Student: A tyrosine on the target, a DUF4364 family protein, meets two helices of this 72-residue minibinder at once.

The target sequence is: MIENTSTLYKMIILYMLKKVTFPLSNSQITNFLLDHEYTTYFHIQQTIHDLMDTHLILERKQGNSICYEITPEGQKTLSYFEKNMSDSIRLEVDSYILEKGYEMRNENSITAEYYRTPEQEYTVQLGVLEKNAPLIQLKITVPTEEMAKNLCHNWPKRSQEIYASVMTSLS

The starting binder is: MTPLERAIATIRRRAREMGAPELKLRYAIAIARVLSAGSRSIYMQQYLYKLLTENLGFSGKEAFRLIESVMQ

Structure prediction before any mutation:
Amino acid sequence: MIENTSTLYKMIILYMLKKVTFPLSNSQITNFLLDHEYTTYFHIQQTIHDLMDTHLILERKQGNSICYEITPEGQKTLSYFEKNMSDSIRLEVDSYILEKGYEMRNENSITAEYYRTPEQEYTVQLGVLEKNAPLIQLKITVPTEEMAKNLCHNWPKRSQEIYASVMTSLS
Amino acid sequence: MTPLERAIATIRRRAREMGAPELKLRYAIAIARVLSAGSRSIYMQQYLYKLLTENLGFSGKEAFRLIESVMQ
Repeated sequence: MIENTSTLYKMIILYMLKKVTFPLSNSQITNFLLDHEYTTYFHIQQTIHDLMDTHLILERKQGNSICYEITPEGQKTLSYFEKNMSDSIRLEVDSYILEKGYEMRNENSITAEYYRTPEQEYTVQLGVLEKNAPLIQLKITVPTEEMAKNLCHNWPKRSQEIYASVMTSLS
Repeated sequence: MTPLERAIATIRRRAREMGAPELKLRYAIAIARVLSAGSRSIYMQQYLYKLLTENLGFSGKEAFRLIESVMQ
């Protein structure tokens, strides 16, 4: 397999791993490259294997998942080639991380649950955690279970806007 | 002029040009202030990126540069 494109995909993966602050799974890396139609599934797996064989990335077990992170040798290799990476590719990676980075880092970081109180009302607990710390937590009493369910259902979709609204109102 | 002050001025100008909802303008400014004050929250960077590109007429490149500038 003889390609400048193979080197390109290695550098894209190293750049992704450098820009995030946490290990990425095989599927997270693969989804980016497939979504942007850079290459095929087989080629992605071969590229990851080659990066592992050359010690530019290493495996880490994160719960039940196997993830990858960049090594010092990988960072050195990336720095040699990074200036030659096109601005277009760099922007695509940076934009993807901004778009999907939270979901990639904290799959269960958005929490919503409710429980019934002795007063026959419902306490709803809504939260967003980032880096194991709360970004925002809300605790709201509502009179019916239907309302509690609706708040929990809508929280993941609206949490960013609600944070901004709170900051706008109180700042 | 600080990077935050420049970013806010740009955001306000783009909001006028795009006819953006006042609420979206205020959200973008509030998040820019949080990031400028030291937050590195990816969650907030993501939301500011969405506001800039979807409501304020920024290209992805412009949005990324603004976000980087306020986090300096």

How do they fit together?

Tutor: That is target Tyr163, touched by binder Ile31 in helix 2 and Met44 in helix 3. Helix 3 also reaches target Leu98, Tyr102 and Glu130, while helix 4 rests against target Leu91 and Asp94. All structures and binding effects here come from calculation, not experiment. We compare each design with the best so far, the working design.

Student: What do Y43R and Y47T in helix 3 do?

Tutor: They are predicted to destabilize the complex greatly. Binder Tyr43 sits among target Tyr102, Val128, Leu135 and Gln160, and binder Tyr47 covers target Gln160, Glu161 and Ala164. The variant has no reliable placement, plausibly because both rings vanish and a charge enters a largely nonpolar pocket.

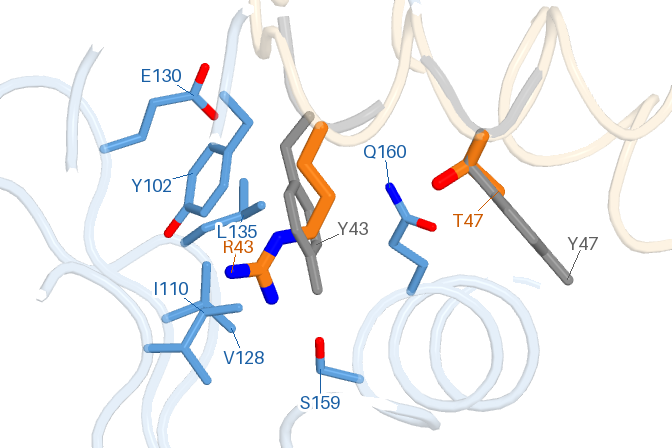
Y43R and Y47T overlaid on the earlier pose near target Tyr102, Val128 and Gln160, with old side chains gray, new ones orange and target residues blue. Throughout, dashed lines are the polar contacts of just the one model drawn; the description keeps to bonds found in a majority of the models.

Student: And I42L with Y43F, in the same helix?

Tutor: This pair is predicted to stabilize the complex, giving a new working design. Binder Leu42 keeps its contacts with target Gly101 and Glu130 and adds Ile97. Binder Phe43 trades a hydrogen bond to target Ser159 for packing against Ser159 and Tyr163. Better nonpolar fit may explain the gain, though neither substitution is isolated.

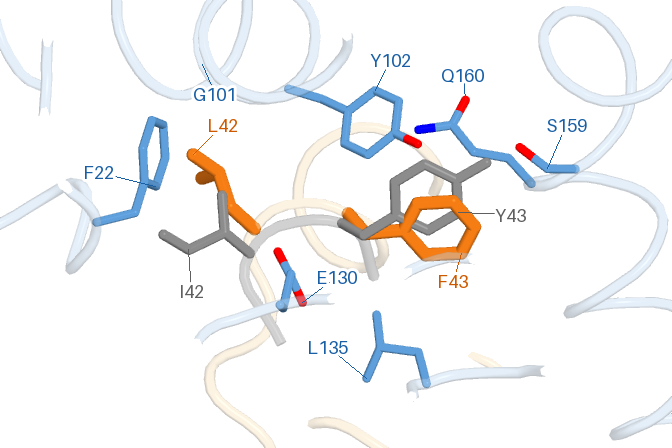
I42L and Y43F beside target Gly101, Tyr102 and Ser159.

Student: What about R26Q in helix 2 with Q46K in helix 3?

Tutor: Strong destabilization is predicted. Binder Arg26 touches target Thr168, while binder Gln46 hydrogen-bonds to target Gln160 and the Glu99 backbone. Lysine's side chain cannot accept hydrogen bonds, which may matter, but the new contacts are uncertain.

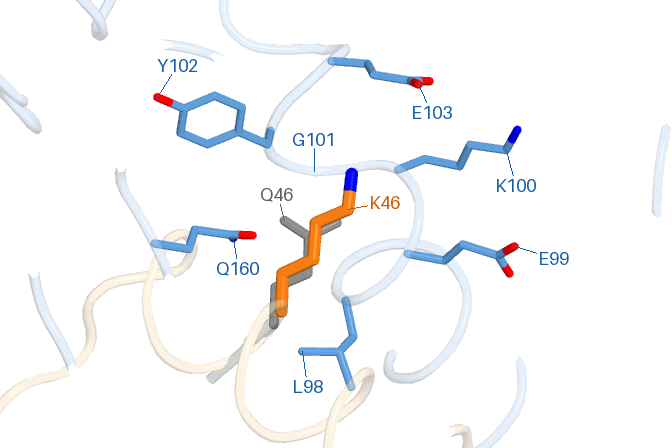
Q46K near target Glu99, Tyr102 and Gln160.

Student: How does I31F in helix 2 fare with Y47I?

Tutor: The modelled complex is destabilized. Binder Phe31 gains target Met167, but binder Ile47 exchanges target Glu161 and Ala164 for Tyr163. Binder Phe43 also loses its backbone hydrogen bond to target Gln160, suggesting that the reshaped surface disturbs its neighbours.

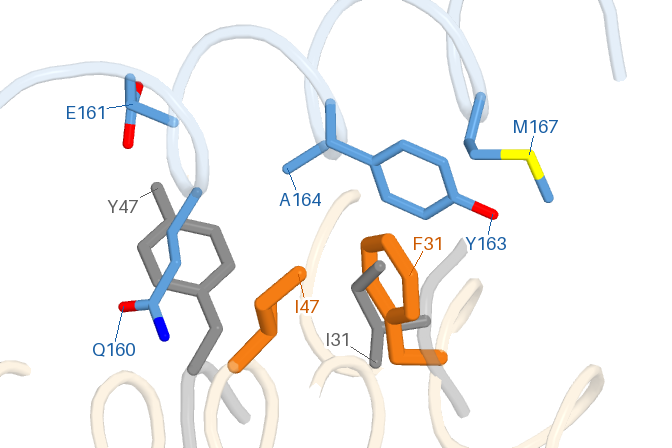
I31F and Y47I facing target Gln160, Tyr163 and Met167.

Student: Suppose I31W comes with S41E, in the loop before helix 3?

Tutor: That is expected to destabilize the complex severely, with no dependable binding arrangement. Tryptophan may crowd target Tyr163 and Ala164, where isoleucine fits. Binder Ser41 hydrogen-bonds to target Glu130, which a glutamate could repel.

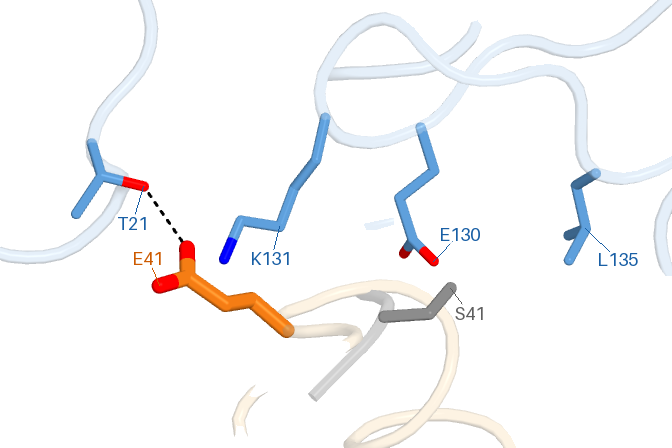
S41E near target Glu130 and Lys131.

Student: What happens with Y27N in helix 2 and Q46L?

Tutor: The prediction is a large destabilization. Binder Tyr27 spans target Glu161, Ala164, Ser165 and Thr168, probably too much surface for asparagine, and leucine cannot make binder Gln46's side-chain hydrogen bonds. Where this variant sits is unclear.

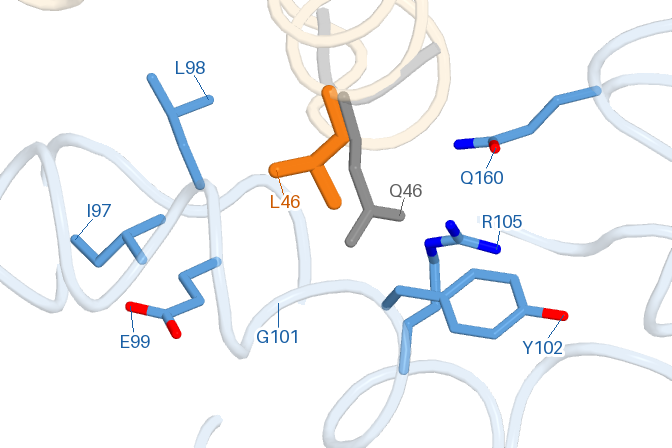
Q46L beside target Glu99, Tyr102 and Gln160.

Student: And L42G with Y47I?

Tutor: Together they sharply destabilize the computed complex. Binder Gly42 keeps the backbone hydrogen bond to target Glu130 but has no side chain for Ile97 and Gly101. Binder Ile47 again misses target Glu161 and Ala164, so lost packing is a likely cause.

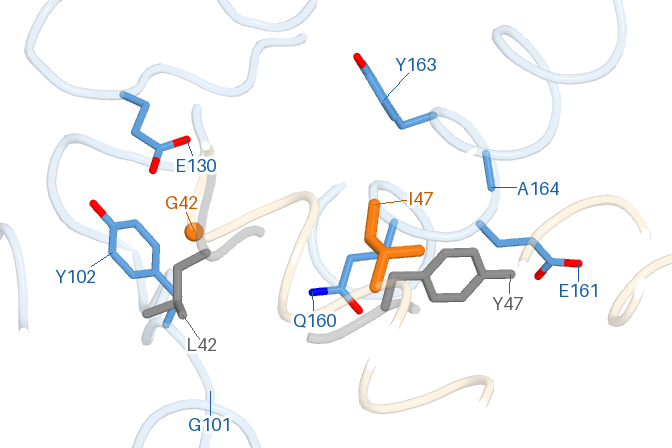
L42G and Y47I with target Gly101, Glu130 and Gln160.

Student: What about A30T in helix 2 and Y49F in helix 3?

Tutor: Stabilization is predicted, and both enter the working design. Binder Ala30 only grazes target Met167 and Thr168, whereas threonine packs against both and hydrogen-bonds to Thr168. Binder Phe49 extends from target Leu98 to Ser95 and Glu99. Elsewhere, binder Lys24 gains a salt bridge to target Glu161, and binder Phe43 loses its backbone bond to target Glu130. Either substitution could supply the benefit.

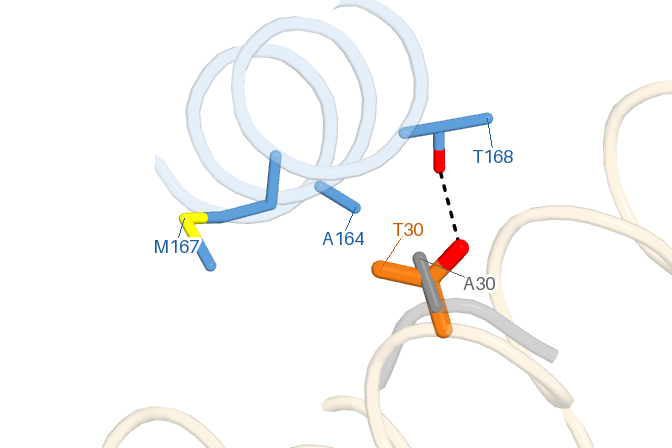
A30T beside target Ala164, Met167 and Thr168.

Student: How does F43R do with G60I in helix 4?

Tutor: They are predicted to destabilize the complex heavily, leaving no trustworthy pose. Arginine again brings charge toward target Val128 and Leu135. Binder Gly60 makes a backbone hydrogen bond to target Ser95, a close approach that isoleucine might obstruct.

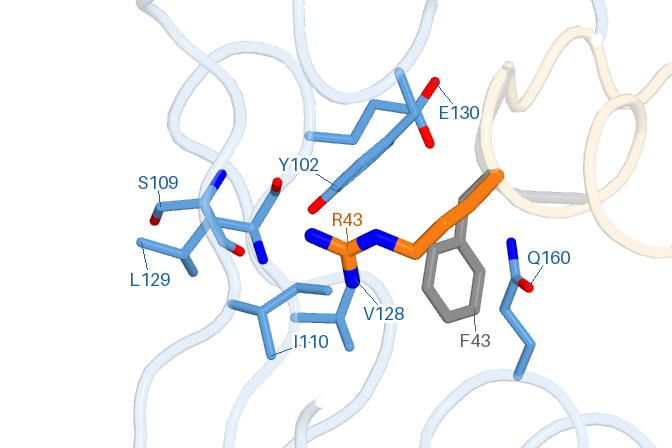
F43R overlaid on the earlier pose near target Tyr102, Val128 and Glu130.

Student: And Y47R with R65S in helix 4?

Tutor: A large destabilization is expected, and the new contacts are unresolved. Binder Arg65 only brushes target Leu91, so suspicion falls more on losing the tyrosine ring over target Gln160, Glu161 and Ala164.

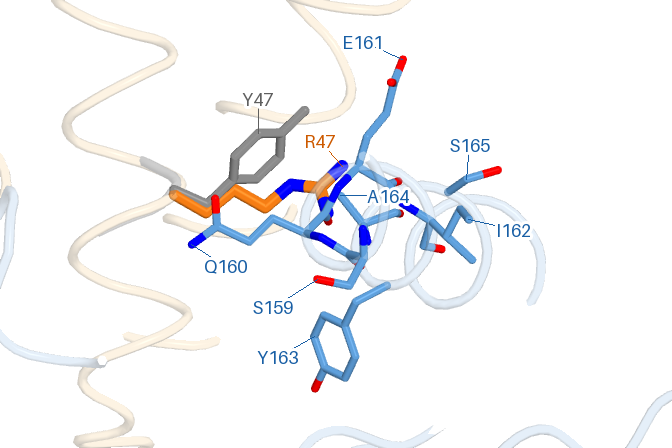
Y47R overlaid on the earlier pose near target Gln160, Glu161 and Ala164.

Student: What do M44E in helix 3 and F64A in helix 4 do?

Tutor: They are predicted to stabilize the complex greatly and join the working design. Binder Glu44 still packs against target Tyr163 and adds a hydrogen bond to it. Binder Ala64 gives up target Leu91 and Leu98, keeps Asp94 and gains Ser95, while binder Ile67 now reaches target Leu98. Perhaps the new bond helps, or removing the ring lets helix 4 settle. The contacts don't fully explain so large a gain: binder Lys24 loses its salt bridge, and binder Glu68 approaches the like-charged target Asp94.

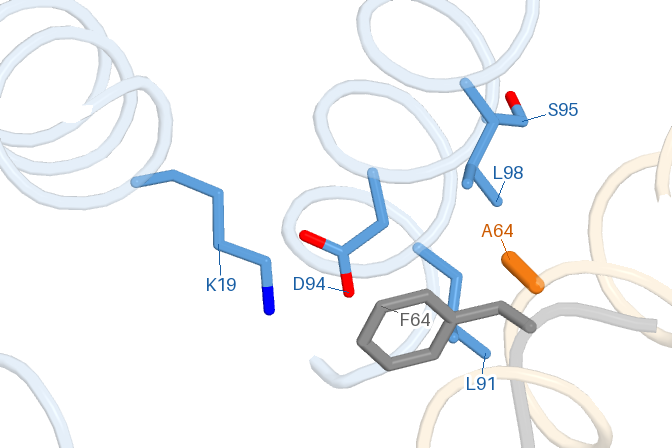
F64A near target Leu91, Asp94, Ser95 and Leu98.

Student: What if T30A and L42I restore those starting residues?

Tutor: The modelled complex is strongly destabilized. Binder Ala30 retains packing but loses the hydrogen bond to target Thr168. Binder Leu42, by now against target Phe22, Gly101 and Tyr102, gives way to an isoleucine touching target Met104 instead. The hydroxyl, leucine's branching pattern or both seem to matter.

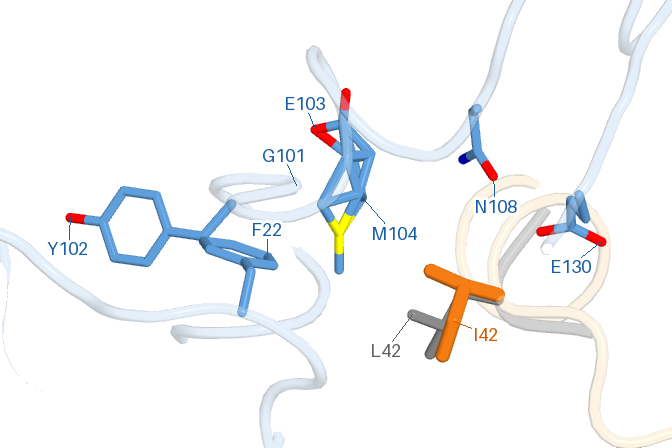
L42I among target Phe22, Gly101, Tyr102 and Met104.

Student: How about F43V with F49H?

Tutor: Severe destabilization is predicted, without a reliable pose. Valine is probably too short to span the target pocket from Tyr102 to Tyr163, and histidine offers target Leu98 a more polar ring.

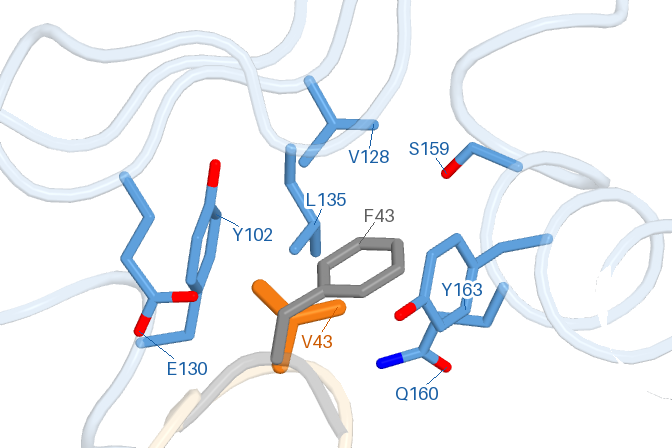
F43V overlaid on the earlier pose near target Tyr102, Leu135 and Tyr163.

Student: And L42M with K61T in helix 4?

Tutor: These greatly destabilize the predicted complex. Binder Met42, like isoleucine, leaves target Phe22, Gly101 and Tyr102 for Met104. Binder Thr61 keeps target Leu91 but loses lysine's hydrogen bond to target Ser88. Being nonpolar may not be enough at position 42.

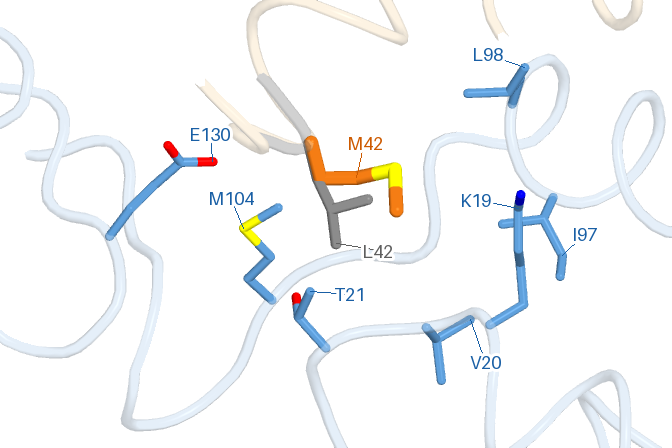
L42M near target Ile97, Met104 and Glu130.

Student: What does Y47R do alongside R65A?

Tutor: The pair is expected to destabilize the complex strongly, with no clear placement. Binder Arg65 now rests against target Leu91, so shortening it may add to the cost of removing binder Tyr47's ring. The nearby target Glu161 apparently does not make arginine a good replacement.

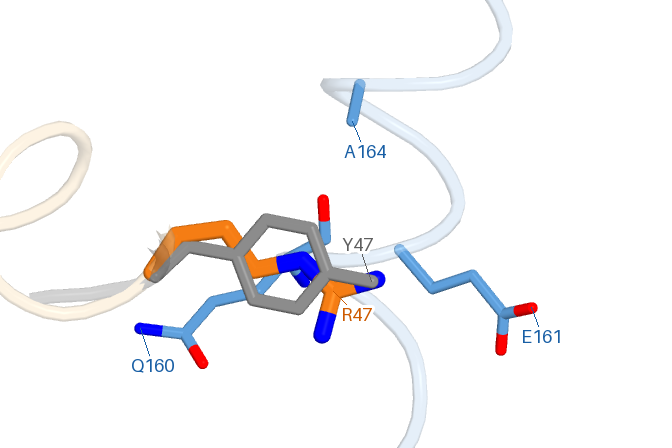
Y47R overlaid on the earlier pose beside target Gln160, Glu161 and Ala164.

Student: What about K61L and I67L, both in helix 4?

Tutor: A large destabilization is computed, and the new geometry is uncertain. Leucine cannot reproduce binder Lys61's hydrogen bond to target Ser88, and different branching at binder position 67 may fit target Leu98 poorly.

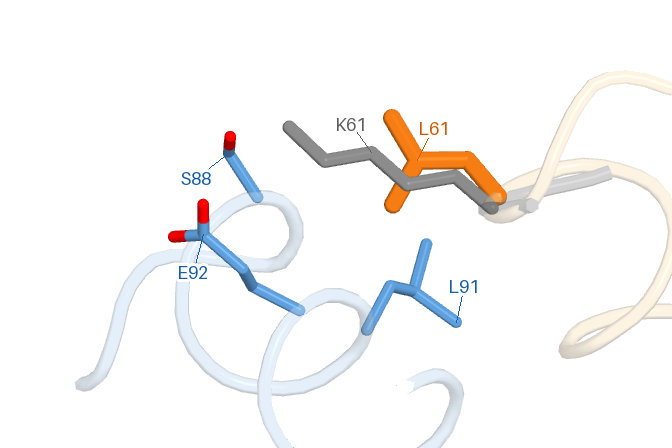
K61L overlaid on the earlier pose near target Ser88, Leu91 and Glu92.

Student: Which design ranks highest overall?

Tutor: The one carrying A30T, I42L, Y43F, M44E, Y49F and F64A. Its interface is confidently modelled, and its complex is predicted to be far more stable than the starting one.

Its sequence is: MTPLERAIATIRRRAREMGAPELKLRYAITIARVLSAGSRSLFEQQYLFKLLTENLGFSGKEAARLIESVMQ

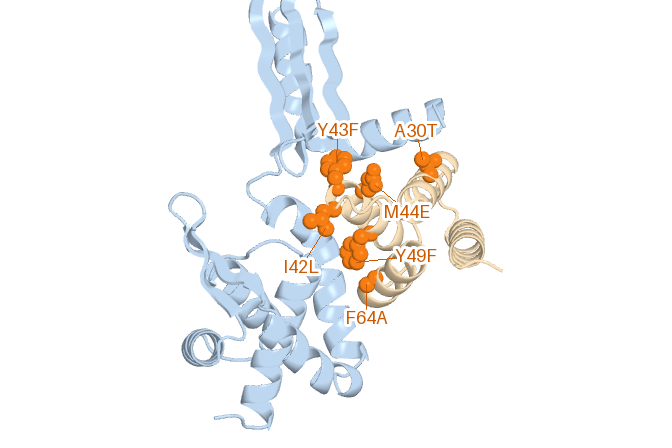
The whole complex, with the target pale blue, the binder pale orange and side chains that differ from the start as orange spheres.

Student: So what does this target want from a binder?

Tutor: The predictions favor a core on binder helix 3: Phe43 in the largely nonpolar pocket, Leu42 beside it, rings at 47 and 49, and Glu44 and Gln46 making hydrogen bonds. On helix 2 they favor broad Tyr27, moderately sized Ile31 and Thr30's hydroxyl, with small, polar Ser41 in the following loop. On helix 4 they favor hydrogen-bonding Lys61, small Ala64 and nonpolar Ile67.

They disfavor arginine or small side chains at binder positions 43 and 47, bulky rings at 31, and glycine, isoleucine or methionine at 42. Because the substitutions come in pairs, each single-position preference remains an inference.